# Design review: a helical minibinder for a Bacillaceae kinase

The starting design is a 90-residue helical minibinder. Its target is a protein from Bacillaceae annotated as a kinase, possibly a single domain of it. All structures and binding effects described here are computed, and none is measured.

Target sequence: MTIDNLVIASYKTGQYIGKAGEERNQMVLFEVLAVKKHPWQGDLHNPKQAEVPFFQERRALSFKEKTWVPVHTVKNFDGELLPYKESLKQALDQYIKKLEEDDSPWAKRSLECLYSLEKDYKFD

Starting binder: GEEEEIARLRREYDRLYLEYAAEYQRARRRRTESEVERMLQEVLLARKGGVLYLYLPGSPEYEGGPEYSAADYREMVAVMEDFIRELRAL

Structure prediction before any mutation:
Amino acid sequence: MTIDNLVIASYKTGQYIGKAGEERNQMVLFEVLAVKKHPWQGDLHNPKQAEVPFFQERRALSFKEKTWVPVHTVKNFDGELLPYKESLKQALDQYIKKLEEDDSPWAKRSLECLYSLEKDYKFD
Amino acid sequence: GEEEEIARLRREYDRLYLEYAAEYQRARRRRTESEVERMLQEVLLARKGGVLYLYLPGSPEYEGGPEYSAADYREMVAVMEDFIRELRAL
């Protein structure tokens, strides 16, 4: 796999741009280079529900983090690759903006998580 | 029949999910999300035929995903049992 073979992959509602490597048992080892969509917050088994046993704060995968992702989520990528930190801020800001237009209790709890994560990501 | 077995396995999977969620929360009190998820991914990779990812309703990762057979659901149940066992050992 070379830098010329960038892919988009999904992992637990987040979407990322990066490199695909070894394939094993219909999973592929994926190395993160940029964030395209920030992951949803809360309980993914009970999506878009605020009253759940554990409303999880869920971080985006880190720069160069390697994780196994399902092969069927992997697509070729031929767009612009942003620097990781810029991509993370853009994805987070877009998701926050979308949720601010949503009055649901799930969106409000999600925003609390995202505002906390925004501080943790240390964008300056 | 197969439909009845799938329904039974789906109920068993849903029951195990609640137990898994409780054990996950317990593990997260002492460990980072990355540490826990890395261990869980090792469980997924160790299963023969355990290529099935956990079902996440409404998740875009599973949009257009495969229809699961009774055999697929048995594997999902086995993965959840392994998850719970490994989480308890942390």

On binder helix 1, Y13 and Y17 pack on target H45, and Y17 hydrogen-bonds to target D43. Binder Y24 and Q25 lie against target F54. From helix 2, E37 forms a salt bridge with target K12, Q41 hydrogen-bonds to target T67 and the W68 backbone, and L45 rests on target M27 and W68. Binder Y53, L56, P57, P60 and E61 cover a neighboring surface that includes target K12, W40, L44 and P70.

Mutations always refer to the binder. Each trial modifies the incumbent, the best design so far, and is judged against it.

## 1. P60N+E61Y

In helix 4, P60 packs on target W40, while E61 touches target S10 and T13 and hydrogen-bonds to the K12 and T13 backbone. When introduced into this binder, P60N+E61Y is predicted to impair binding severely. No reliable pose emerges. Losing the proline's rigidity or the glutamate's hydrogen bonds could be responsible, and the starting design stays.

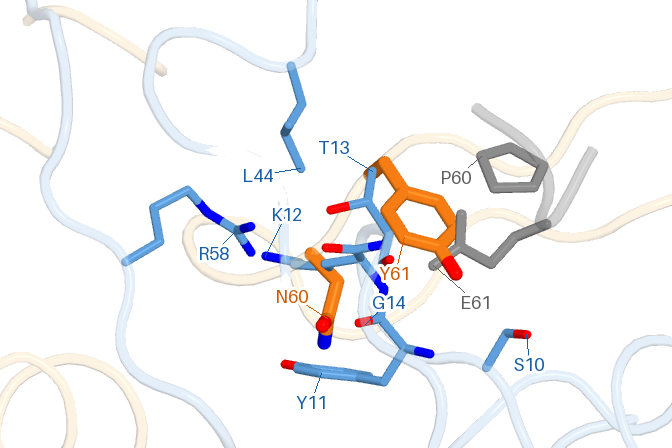
P60N+E61Y laid onto the earlier pose near target S10, K12 and T13, with old side chains gray, new ones orange and target residues blue. The close-ups each come from a single predicted structure, whose polar contacts are dashed; the text counts only contacts that most of the models share.

## 2. Q25R+L54Q

Q25 in helix 1 packs on target F54 and hydrogen-bonds to the target P53 backbone. L54 in helix 3 makes no lasting contact. Engineered into the incumbent, the pair tightens predicted binding and is carried forward.

R25 keeps the glutamine's contacts, and Q54 stays off the target. The pose shifts, with binder S34 gaining a hydrogen bond to target E65 and binder L56 leaving target L44. Arginine suits an aromatic ring beside a backbone carbonyl, but neither mutation can be credited alone.

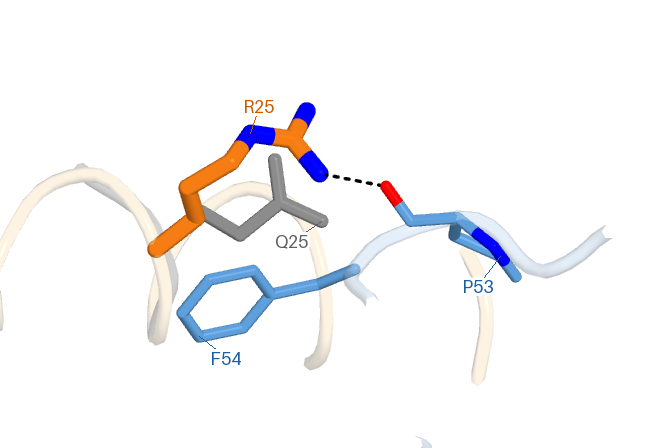
Q25R beside target P53 and F54.

## 3. Y17N

Y17 in helix 1 hydrogen-bonds to target D43 and packs on D43 and H45. Relative to the incumbent, Y17N makes a poorer predicted binder and is dropped. Asparagine keeps the hydrogen bond but loses the packing, and helix 2 trades some contacts. The ring probably contributes something that a small polar group cannot.

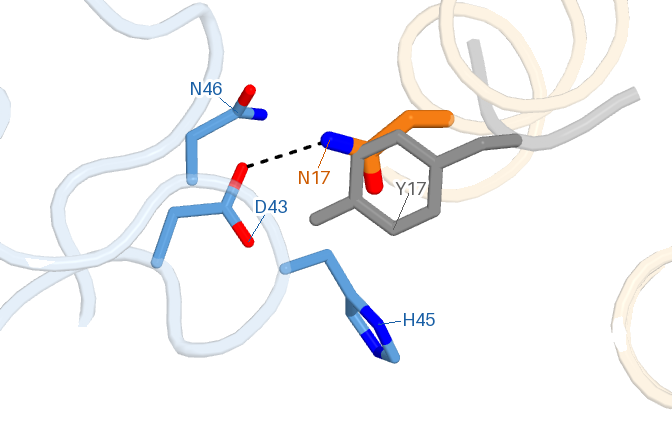
Y17N with target D43, H45 and N46.

## 4. L18M

L18 in helix 1 only grazes target P53. Here L18M raises predicted binding and becomes the incumbent. The longer, flexible methionine settles against the proline ring, which may explain the gain. Binder R28 also reaches target F54 and Q56, and binder R47 gains a backbone hydrogen bond to target N25, although binder E33 releases Q56.

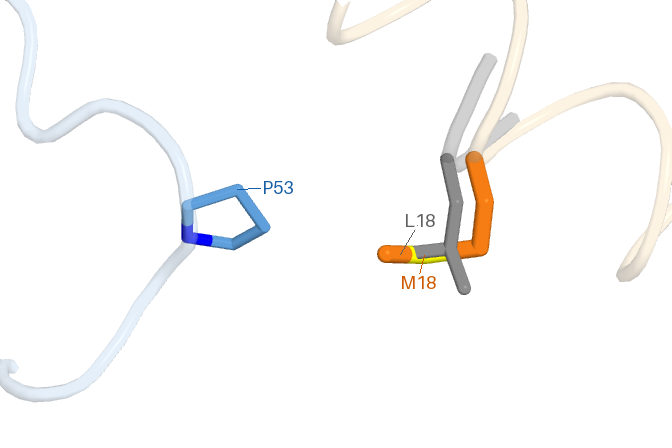
L18M next to target P53.

## 5. P57M

P57, in the loop after helix 3, lightly brushes target L44 and P47. When introduced, P57M greatly impairs modelled binding and is set aside. Methionine packs on target K12, L44 and H45, but the contacts just gained by binder R28 and R47 disappear. Proline may hold the loop in a shape worth more than the added packing.

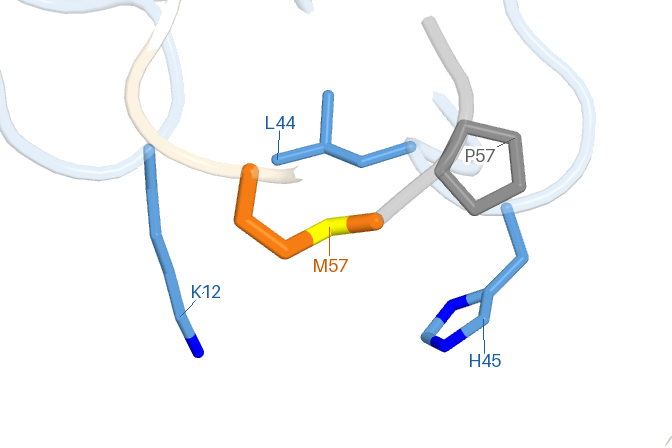
P57M near target K12, L44 and H45, with the old binder laid onto the new pose.

## 6. R31K+E37D+P66K

E37 in helix 2 packs on target K12 and forms a salt bridge with it. Loop residues R31 and P66 have no persistent target contact. Engineered into the incumbent, these mutations tighten computed binding, and all three are kept.

The shorter D37 retains the salt bridge and adds a hydrogen bond to target Y11, while both lysines remain off the interface. In the shifted pose, binder E33 reaches target Q56, binder Y53 meets target M27 and binder P57 meets target W40. E37D is a plausible contributor, though it is not tested alone.

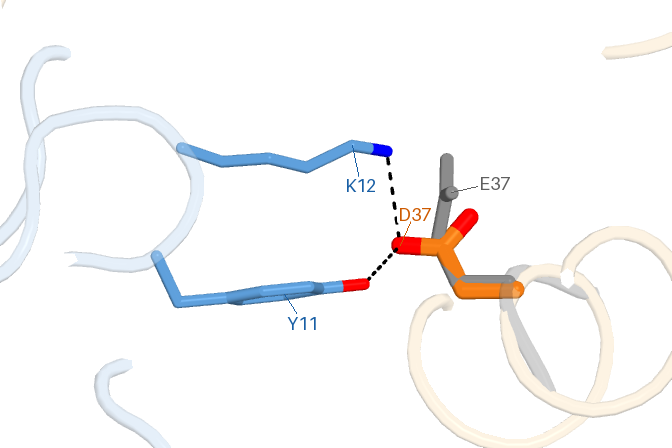
E37D with target Y11 and K12.

## 7. Y53R+L56M

Y53 in helix 3 packs on target M27 and P70, and loop residue L56 on target L44 and H45. Relative to the incumbent, Y53R+L56M gives a far poorer predicted binder and is discarded. Neither new side chain holds a contact, the pose moves, and binder P57 and E61 lose target W40 and H72, respectively. The original pair probably anchors this stretch.

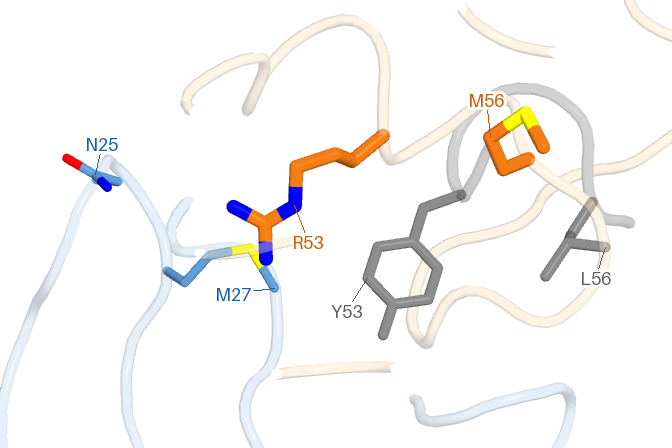
Y53R+L56M with target N25 and M27, the old binder laid onto the new pose.

## 8. Y53R

This trial changes only Y53, the ring on target M27 and P70. Here Y53R lowers predicted binding, so tyrosine stays. Arginine lies against target H72 instead, and the shifted pose loses contacts from binder Y13, L56 and P57. A charged side chain seems ill suited to the nonpolar patch. The larger loss in trial 7 suggests that L56M adds harm of its own there.

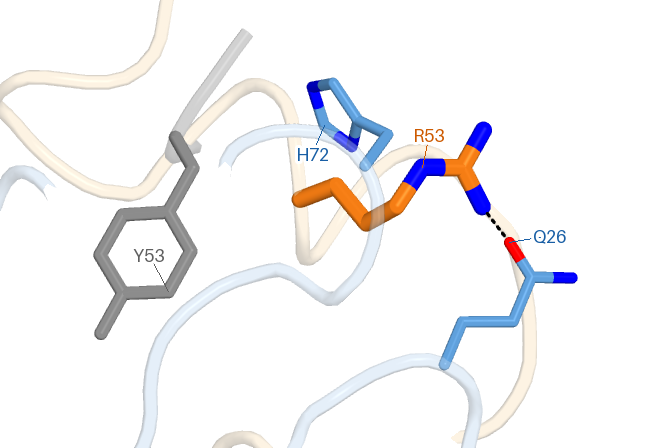
Y53R near target Q26 and H72, with the old binder laid onto the new pose.

## 9. A22E+R29E+P57M

A22 and R29 in helix 1 make no regular target contact, while P57 now packs on target W40, L44 and P47. When introduced together, the mutations impair predicted binding and are not retained.

The glutamates stay off the target, and M57 turns to target Y11 and K12. Binder Y13 and R25 lose hydrogen bonds, and binder L56 loses target L44. The result agrees with a preference for proline at 57, although the added negative charge may also matter.

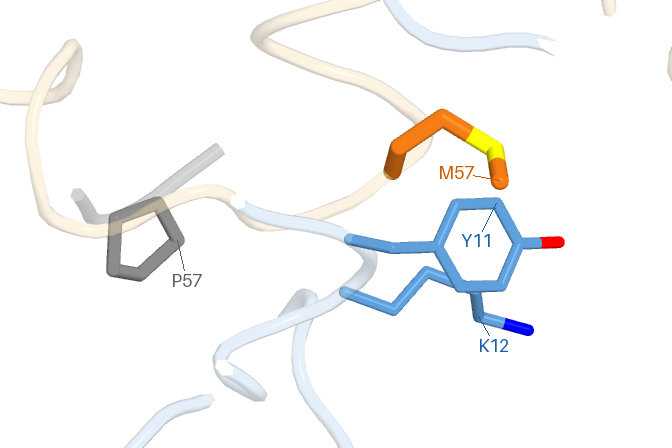
P57M beside target Y11 and K12, with the old binder laid onto the new pose.

## 10. R47Q+M80H

Loop residue R47 makes a backbone hydrogen bond to target N25, and M80 in helix 5 skims target H45. Engineered into the incumbent, R47Q+M80H loosens modelled binding and is left behind. Q47 loses the N25 bond, while H80 remains marginal. A change in loop shape is possible, as is poorer packing within the binder around position 80.

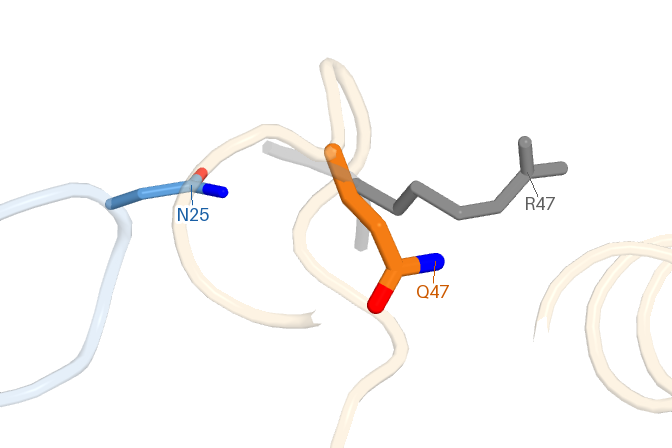
R47Q near target N25.

## 11. R28K+E61D

R28 in helix 1 packs on target F54, and E61 hydrogen-bonds to target H72. Relative to the incumbent, R28K+E61D yields a much poorer predicted binder and is rejected.

D61 still bonds to H72, but K28 leaves F54 for the target E57 backbone. As the pose shifts, binder Y24 loses F54 and binder R25 loses its bond to target P53. Both mutations conserve charge, so arginine's flat guanidinium group or glutamate's reach may be what is missing.

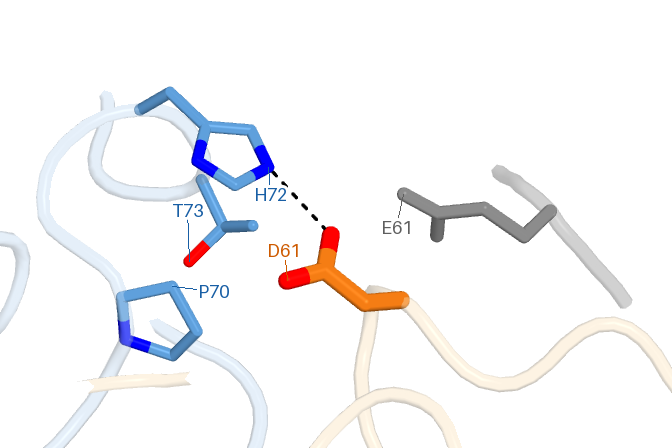
E61D near target P70, H72 and T73, with the old binder laid onto the new pose.

## 12. Y17F+L45M+P60V

Y17 engages target D43 and H45, and P60 now rests on target T73. L45 in helix 2 packs on target R24, M27 and W68, with a backbone hydrogen bond to N25. Here Y17F+L45M+P60V sharply lowers computed binding, and the incumbent stands.

Lacking the hydroxyl, F17 keeps only H45. M45 retains the packing but not the backbone bond, and V60 loses contact in the shifted pose. Any of these could contribute. With trial 3, this suggests that position 17 uses both its ring and its hydroxyl.

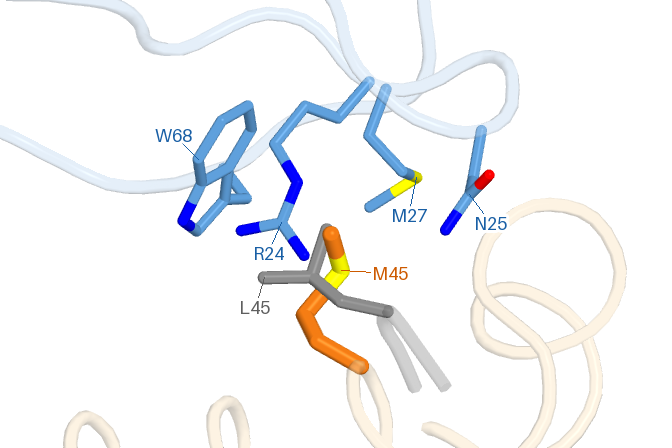
L45M among target R24, N25, M27 and W68.

## 13. K48H

K48 sits in the loop after helix 2, with no sustained target contact. When introduced, K48H impairs predicted binding and is not adopted. Histidine makes no contact either, yet the pose shifts and binder Y13, L56 and P57 lose interactions. The local contacts do not explain the result.

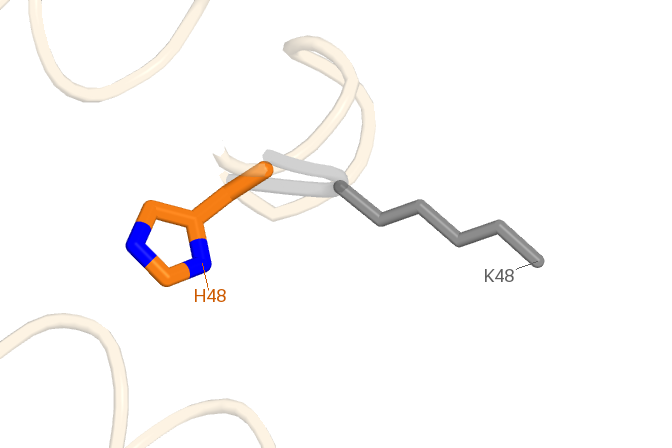
K48H, the old binder laid onto the new pose, with no target residue close enough to draw.

## 14. Y13I+R47L

Y13 in helix 1 packs on and hydrogen-bonds to target H45, and R47 makes the backbone bond to target N25. Engineered into the incumbent, Y13I+R47L drastically loosens predicted binding and is dropped. The variant has no dependable pose. Isoleucine offers the histidine neither a ring nor a hydroxyl, but R47L may share the blame.

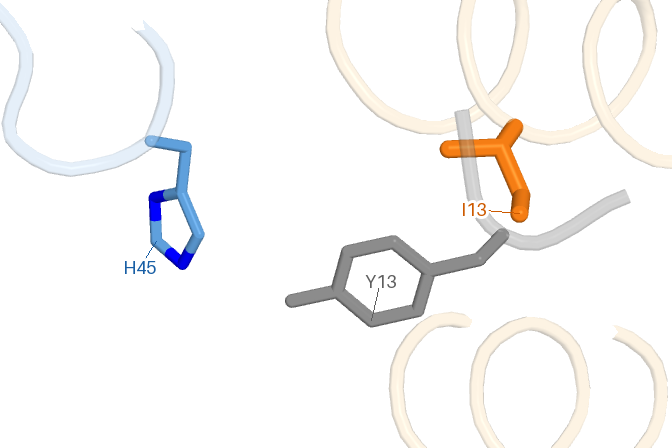
Y13I beside target H45.

## 15. M18L

M18 packs on target P53, and this mutation restores the original leucine. Relative to the incumbent, M18L gives a roughly equivalent predicted binder, so methionine stays. Leucine again only grazes P53, and binder A21 loses its contact there. The benefit seen in trial 4 may therefore be modest or depend on the surrounding sequence.

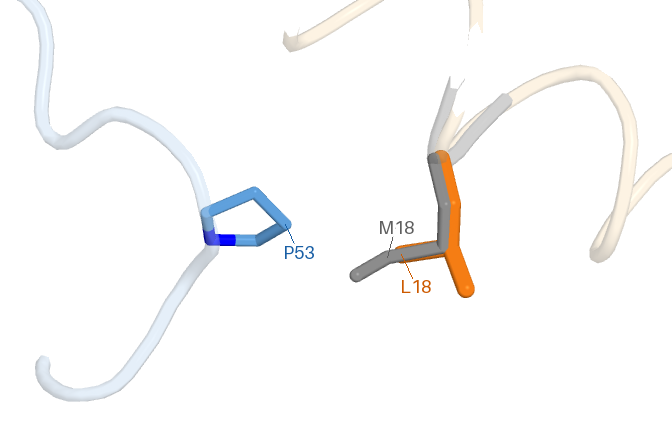
M18L next to target P53.

## 16. I6V

I6 lies early in helix 1, off the interface. Here I6V keeps predicted binding about steady, and the incumbent is unchanged. Valine also makes no contact. Interactions elsewhere come and go, including packing by binder Y17, A21 and Y53, which cautions against reading much into any one lost contact.

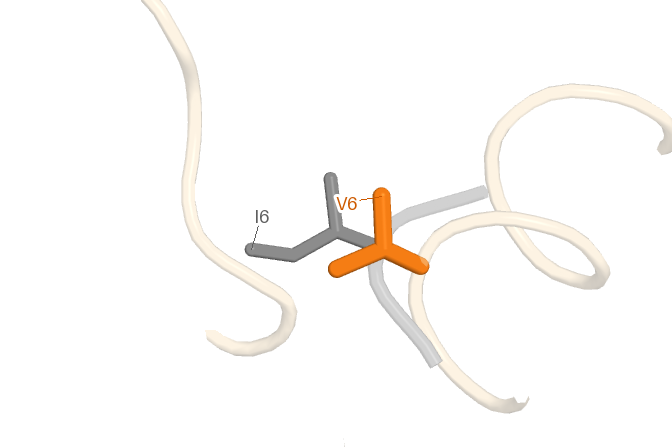
I6V, with no target residue close enough to draw.

## The best design and what the target favors

The best design comes from trial 6 and carries L18M+Q25R+R31K+E37D+L54Q+P66K. It is predicted to bind far better than the start, with a confidently modelled interface.

Final binder: GEEEEIARLRREYDRLYMEYAAEYRRARRRKTESEVDRMLQEVLLARKGGVLYQYLPGSPEYEGGKEYSAADYREMVAVMEDFIRELRAL

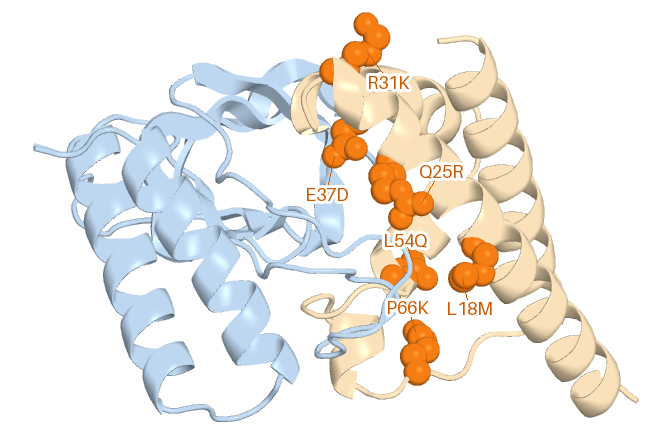
The final complex, with the target pale blue, the binder pale orange and side chains that differ from the start as orange spheres.

The predictions favor aromatic side chains at the binder's main packing sites. Y13 and Y17 offer rings and hydroxyls to target H45 and D43, and Y53 covers target M27 and P70. The single mutations at 17 and 53 give the clearest evidence. Binder L56 and P57 supply nonpolar contact around target L44, and binder L45 lies on target M27 and W68.

Target P53 and F54 are met by binder Y24, R25 and R28, with either methionine or leucine acceptable at 18. In the best model, binder D37 supplies an acid for target K12 and Y11. Binder E33, S34, Q41 and E61 hydrogen-bond to target Q56, E65, T67 and H72, respectively.

The predictions disfavor a small polar residue at 17, arginine at 53, methionine at 57 and histidine at 48, even though that last position does not touch the target. Changes at 13, 28, 45, 47, 56, 60 and 61 fare poorly only in combinations, so their individual roles are less certain. Keeping these residues is the cautious choice, since even mutations that preserve charge can accompany a shifted pose and much weaker predicted binding.